The surface that the nanobody covered on the D-alanyl carrier protein of Streptococcus pneumoniae was mostly helical, a strip of hydrophobic side chains bordered by acidic residues and loops. The structures and binding outcomes described here all came from computation, and none was measured.

The target sequence was: MDIKSEVIEIIDELFMEDVSDMMDEDLFDAGVLDSMGTVELIVEIENRFDIRVPVTEFGRDDWNTANKIIAGIVELQNA

The starting nanobody, numbered sequentially along its chain, was: QVQLVESGGGLVQAGGSLRLSCAASGSTFSIKADGWYRQAPGKERELVAAIVRKYDTPYYADSVKGRFTISRDNAKNTVYLQMNSLKPEDTAVYYCAAYLGRRGYTYWGQGTQVTVSS

Predicted complex (target, then binder):
Amino acid sequence: MDIKSEVIEIIDELFMEDVSDMMDEDLFDAGVLDSMGTVELIVEIENRFDIRVPVTEFGRDDWNTANKIIAGIVELQNA
Amino acid sequence: QVQLVESGGGLVQAGGSLRLSCAASGSTFSIKADGWYRQAPGKERELVAAIVRKYDTPYYADSVKGRFTISRDNAKNTVYLQMNSLKPEDTAVYYCAAYLGRRGYTYWGQGTQVTVSS
């Protein structure tokens, strides 16, 4: 399963939200994410993709859309 | 229906330590994450530390990383925040939170004051 499909699945599993048609929408403005939900998502991503997400590099603006999340994962896997 | 009770706040000099406790009671099996938030006067409430129960992995805000440690005692339904190397900017009311998931309830304690004097 590719990274895009995995991210869509994770968001559905955690938040019961299908973001496949809103990949560039701000997930905080859409009500999908809040502060604790973001922590839940980061921890799930770290475990699913076997990466470490540095909190200082990926603030709200770096993780606020599904496409940005995907880009962040790709960047961290290639670092 | 979760009740949370914080304890352990107080006045401490800069460089000192405090340990906060948050005892949970009620229907605690639905909690997905435990957290500590803080709110300083005139500022918004901010997440300081959390544990996501699925992985038992801690998360820390950058401002406290390396100084604060969150832990959980499952048998006692209690979450702790060990605060070391305290700074005046750590002064705030600290709230424990029980997060039941998106659009679920987040339950809050009443808060405990932490004051760090220089």

In the starting model, the binder's A33, Y37, L47 and Y99 surrounded the target's M36. CDR2 lay over the target's V39, V43 and E44, while R102 in CDR3 reached the target's E17.

The first mutant combined G to S at position 104 with T to Y at position 106, two CDR3 sites that had no stable contact with the target. Its predicted affinity was higher than that of the start, and it became the current lead. Y106 lay against the target's D34 and M36, hydrogen bonding to D34 and the M36 backbone, while S104 only grazed D34. The binder's R102 lost its salt bridge to the target's E17 and its contacts with F15 and G31. The tyrosine looked the likelier contributor, though the mutations arrived together.

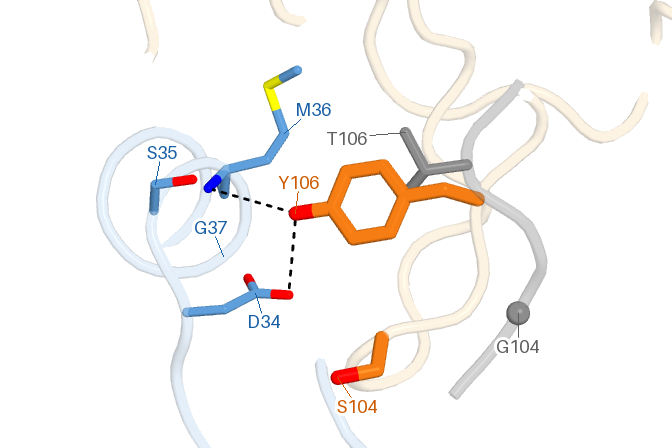
T to Y at position 106 and G to S at position 104 are shown with old side chains in gray, new ones in orange, and the target's D34, S35, M36 and G37 in blue. Each close-up shows one of several predicted models, with close polar atoms joined by dashes; the text follows the consensus of the predictions, so the two can differ.

Next came Y to E at position 99, replacing a CDR3 ring that rested on the target's M36 and G37. The mutation was predicted to be roughly binding-neutral and was not kept. E99 sat near the like-charged target E40, and the binder lost the hydrogen bond from Y37 to the target's S35 and the contact from V52 to the target's V39. The contacts did not explain why this cost so little.

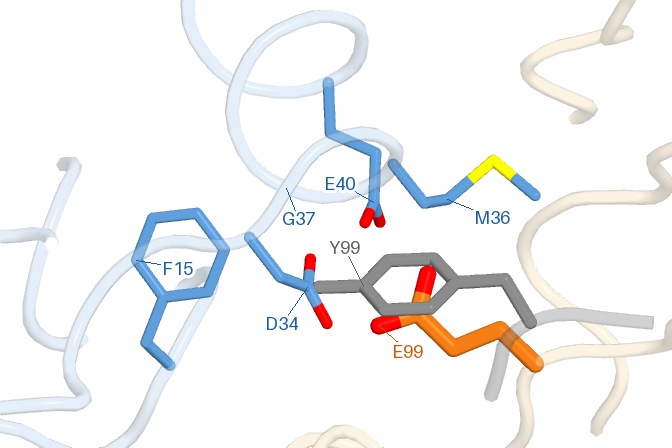
Y to E at position 99 is shown with the target's F15, D34, M36, G37 and E40.

Y to S at position 106 removed the ring lying against the target's D34 and M36. Bearing this mutation, the binder was predicted to bind far less strongly. Serine made no lasting contact, presumably because its hydroxyl needed the length of the ring to reach the target.

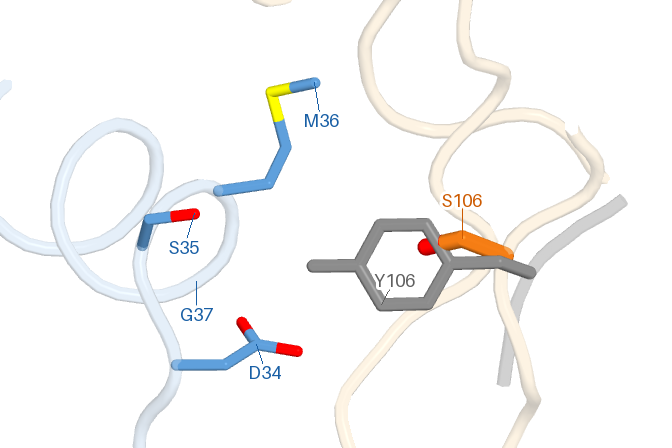
Y to S at position 106 is shown with the target's D34, S35, M36 and G37.

The binder was then altered by G to F at position 35, where the CDR1 glycine brushed the target's M36, and Y to Q at position 99, over the target's M36 and G37. Its predicted grip was greatly loosened. The mutant could not be placed reliably on the target. Phenylalanine may have crowded the space around M36, but the two effects could not be separated.

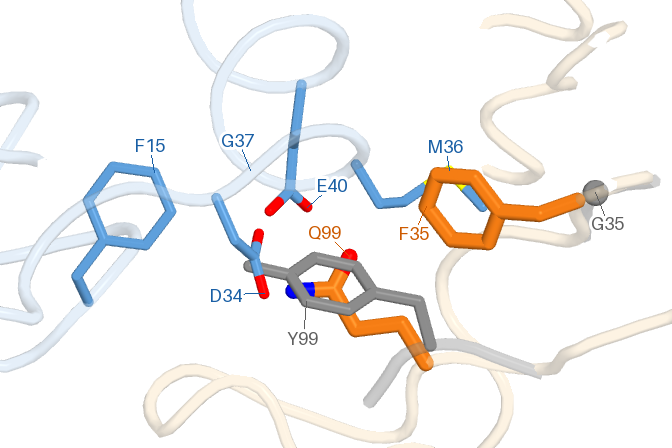
G to F at position 35 and Y to Q at position 99 are laid onto the earlier design's pose, with the target's F15, D34, M36, G37 and E40.

V to I at position 52 lengthened a CDR2 side chain touching the target's V39, E40 and V43. When it was introduced, predicted binding improved, and this mutant became the current lead. Isoleucine kept the same neighbors, so its extra carbon probably filled the space beside the two valines more snugly.

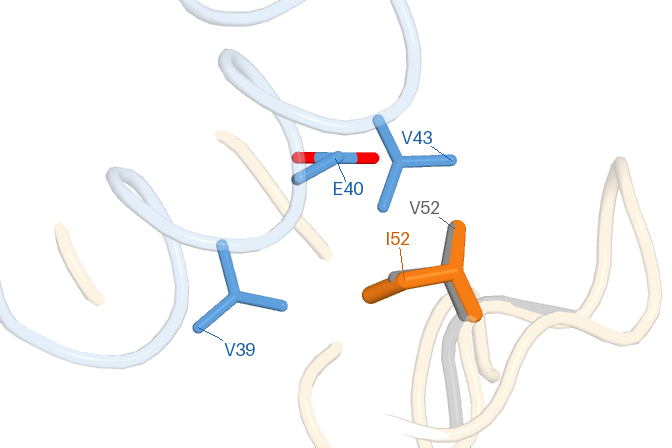
V to I at position 52 is shown with the target's V39, E40 and V43.

R to I at position 103 replaced a CDR3 arginine that had no consistent partner. Predicted affinity was similar to that of the current lead, which stayed in place. Isoleucine settled against the target's G31, L33 and D34, but covering this loop apparently added little.

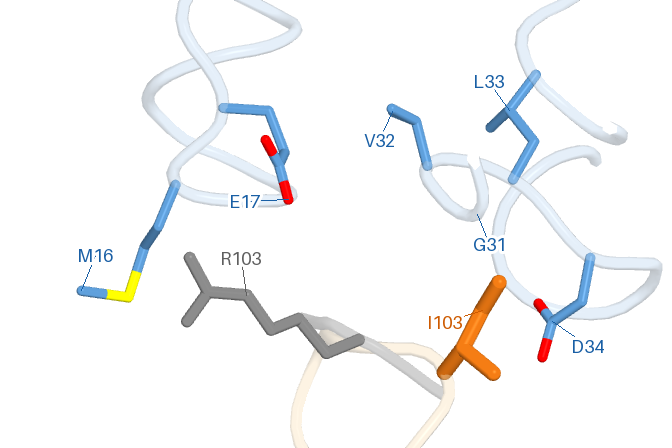
R to I at position 103 is shown with the target's M16, E17, G31, V32, L33 and D34.

Y to M at position 106 exchanged the tyrosine that touched the target's M36 and hydrogen bonded to its D34. This was a predicted loss for binding. Methionine only skimmed M36, suggesting that a flexible hydrophobic chain could not stand in for a flat ring with a polar tip.

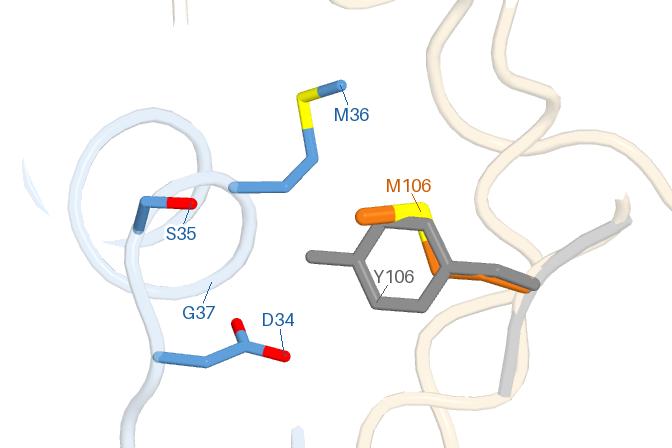
Y to M at position 106 is shown with the target's D34, S35, M36 and G37.

S to D at position 104 changed a serine that, in the current lead, hydrogen bonded to the target's D34. The resulting binder was expected to bind with about the same strength, and the serine was retained. Aspartate made only glancing contact with D34, so that hydrogen bond was probably worth little.

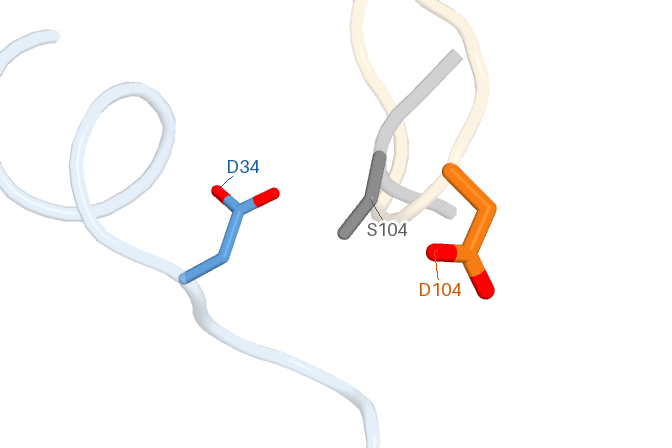
S to D at position 104 is shown with the target's D34.

Another mutant paired Y to R at position 55 with Y to H at position 59, both in CDR2. Y55 had spanned the target's V43, E44 and N47, hydrogen bonding to E44, while Y59 touched the target's V39 and V55. The modelled grip weakened sharply, and no dependable binding arrangement emerged. Making both sites more polar may have stripped the cover from the target's valines, though either mutation could have been responsible.

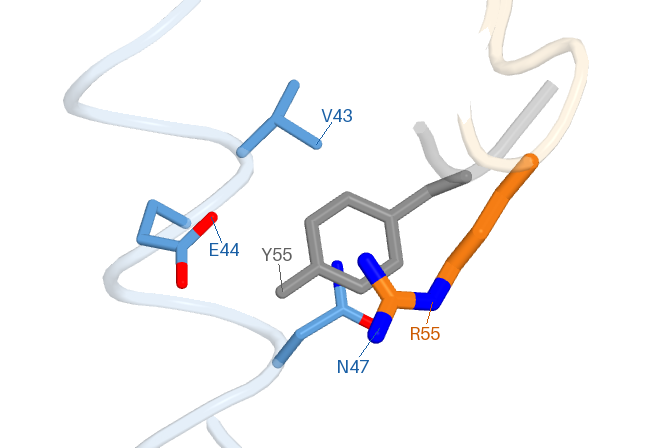
Y to R at position 55 is laid onto the earlier design's pose, with the target's V43, E44 and N47.

G to L at position 35 was combined with K to P at position 54. The glycine had lightly touched the target's M36, and the CDR2 lysine had formed a salt bridge with the target's E44 while lying near its like-charged R48. With both introduced, predicted binding declined steeply. The binder shifted to another pose, with L35 against the target's V39 and P54 out of contact. Added bulk, the lost charge or proline's backbone constraint could each have contributed.

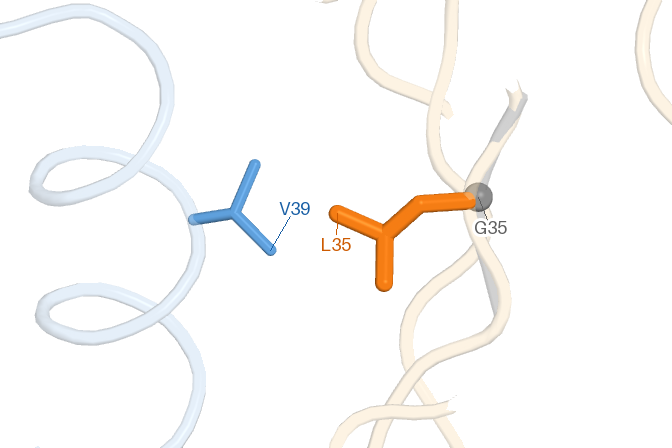
G to L at position 35 is shown with the target's V39, the old binder laid onto the new pose.

Y to I at position 99 replaced the ring over the target's M36 and G37, which in this model also hydrogen bonded to the target's E40. Predicted affinity was far lower than the current lead's. The binder docked differently, with I99 on the target's V39. Since glutamate had been tolerated, loss of the ring alone was an incomplete explanation, and isoleucine's branched shape may have fitted poorly.

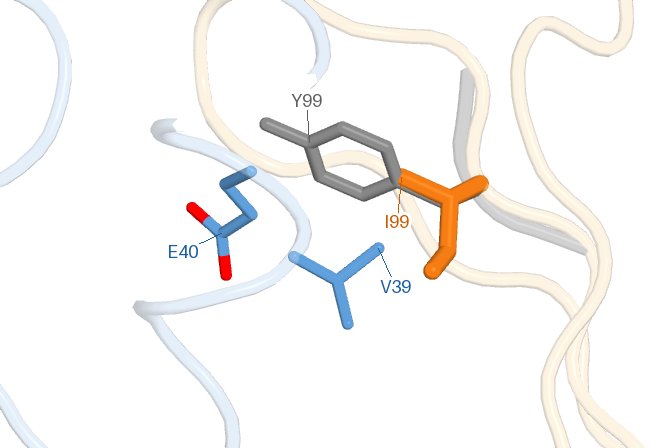
Y to I at position 99 is shown with the target's V39 and E40, the old binder laid onto the new pose.

K to H at position 32 changed a CDR1 lysine that only just reached the target's L14 and E40. It was a predicted gain for binding, and the mutant became the current lead. Histidine nestled against both residues and hydrogen bonded to E40, although the binder's Y37 lost its hydrogen bond to the target's S35. A compact polar ring probably suited this mixed hydrophobic and acidic spot better than a mobile lysine.

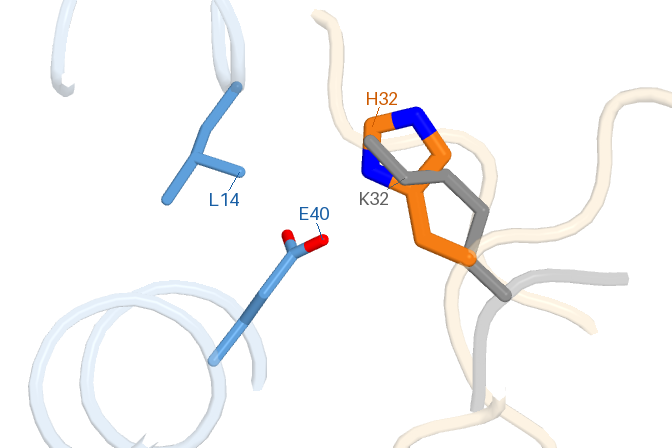
K to H at position 32 is shown with the target's L14 and E40.

R to K at position 103 replaced an arginine that now formed a salt bridge with the target's E17. Carrying lysine, the binder had essentially unchanged predicted strength, and the current lead stood. K103 lay against the target's G31 and D34 instead, and the binder's S104 lost its hydrogen bond to that aspartate. As with isoleucine, the position seemed permissive.

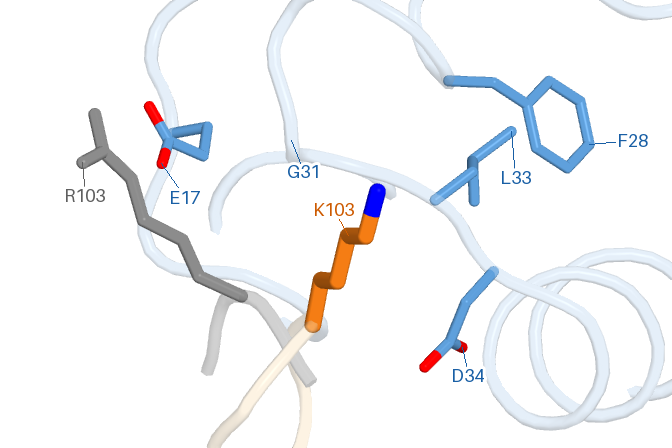
R to K at position 103 is shown with the target's E17, F28, G31, L33 and D34.

The binder was next given Y to F at position 59, over the target's V39, and G to Y at position 101, where the CDR3 glycine skirted the target's L14, F15 and E40. Its predicted hold became much looser. F59 still touched V39, but Y101 found no stable partner. The binder's H32 lost the target's L14 and E40, while its R102 moved toward the target's E13 backbone and L14. Bulk at 101 may have displaced H32, although that mutation was not tested alone.

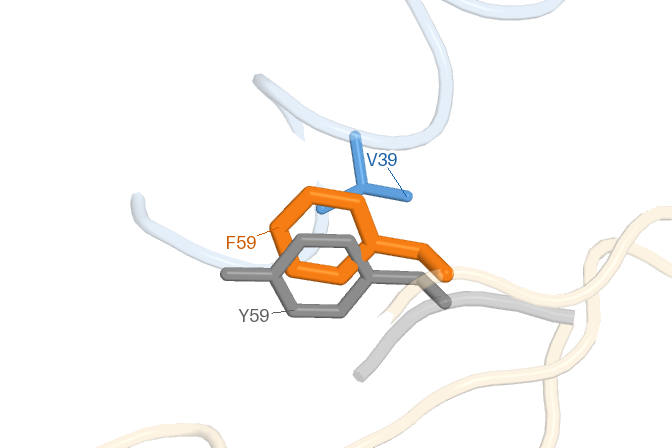
Y to F at position 59 is shown with the target's V39.

Y to A at position 106 cut back the side chain that engaged the target's D34 and M36. Introduced into the current lead, it made predicted binding fall markedly. Alanine was out of contact, the binder's H32 no longer rested on the target's L14 and E40, and its Y99 left the target's G37. The tyrosine thus seemed to help seat the surrounding interface too.

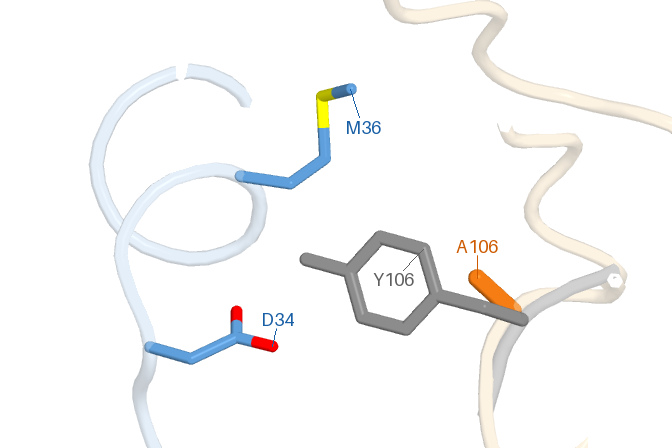
Y to A at position 106 is shown with the target's D34 and M36.

Y to L at position 99 substituted the ring on the target's M36 and G37. Computed affinity was much lower than the current lead's. Leucine touched the target's M36 and E40, and the binder's R103 gained the target's M16, but its H32 lost both partners. Like isoleucine, this branched side chain seemed to disturb how the binder sat.

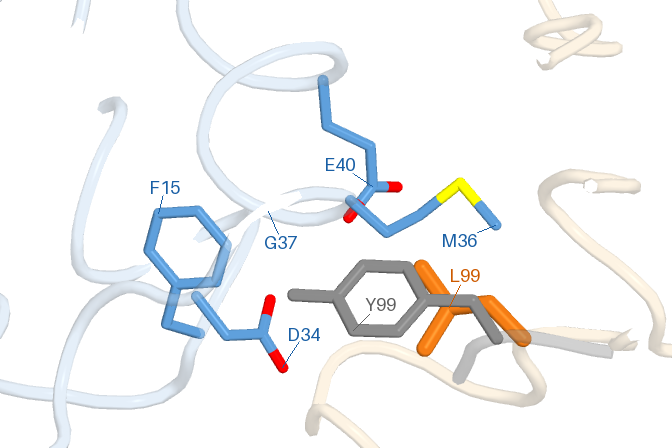
Y to L at position 99 is shown with the target's F15, D34, M36, G37 and E40.

D to L at position 34 was paired with Y to F at position 55. The binder's CDR1 aspartate had grazed the target's M36, and its tyrosine had lain along the target's V43, E44 and N47, hydrogen bonding to E44. The pair was a large predicted loss for binding. In a changed pose, L34 made no steady contact and F55 met the target's E46, I51 and R52. Losing the hydroxyl may have freed CDR2 to slide, but the leucine could equally have been at fault.

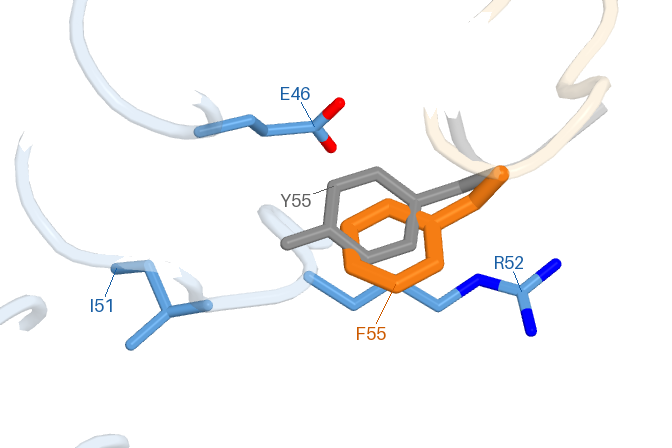
Y to F at position 55 is shown with the target's E46, I51 and R52, the old binder laid onto the new pose.

Y to L at position 59 came with R to K at position 102, at sites touching the target's V39 and M16 respectively. Bearing both, the binder was predicted to bind far more weakly. L59 touched the target's V39 and V43, and K102 took over the salt bridge to the target's E17 from R103. The binder's S104 lost its hydrogen bond, while its Y37, D62 and R103 gained contacts with the target's S35, T56 and G31 respectively. These exchanges did not explain so large a drop.

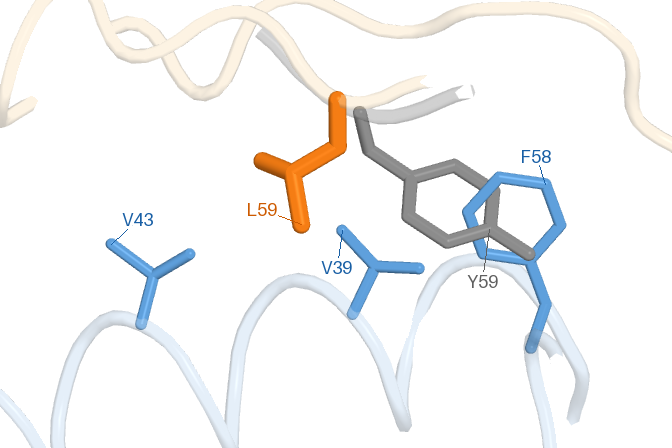
Y to L at position 59 is shown with the target's V39, V43 and F58.

The best design overall carried K to H at position 32, V to I at position 52, G to S at position 104 and T to Y at position 106. It was predicted to bind far better than the start, with a confidently modelled interface.

Its sequence was: QVQLVESGGGLVQAGGSLRLSCAASGSTFSIHADGWYRQAPGKERELVAAIIRKYDTPYYADSVKGRFTISRDNAKNTVYLQMNSLKPEDTAVYYCAAYLGRRSYYYWGQGTQVTVSS

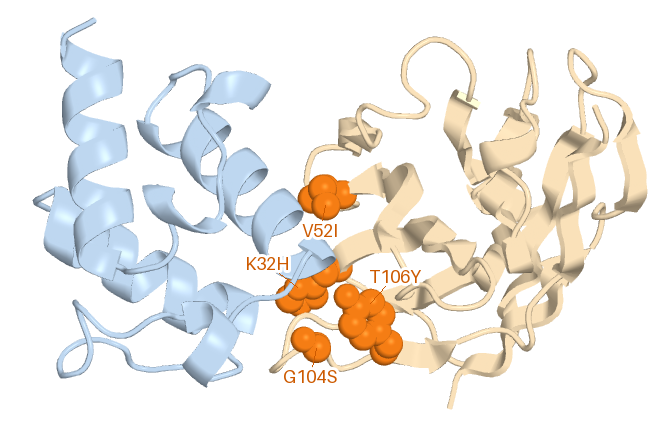
The whole final complex is shown with the target in pale blue, the binder in pale orange and the side chains that differ from the start as orange spheres.

Taken together, the predictions favored a binder that enclosed the target's M36 and supplied hydrogen bonds to the nearby acids. They preferred tyrosine at binder position 106, against the target's D34 and M36, over serine, alanine or methionine. They also favored isoleucine at 52 for the target's V39 and V43, and histidine at 32 for its L14 and E40. At binder position 99, tyrosine served well and glutamate was tolerated, but isoleucine and leucine were best avoided. Paired mutations gave less certain support for keeping the binder's D34, K54, Y55, Y59 and R102, and for avoiding bulk at its glycines 35 and 101. Binder positions 103 and 104 accepted the changes tried, with no predicted benefit from isoleucine's extra contacts at 103.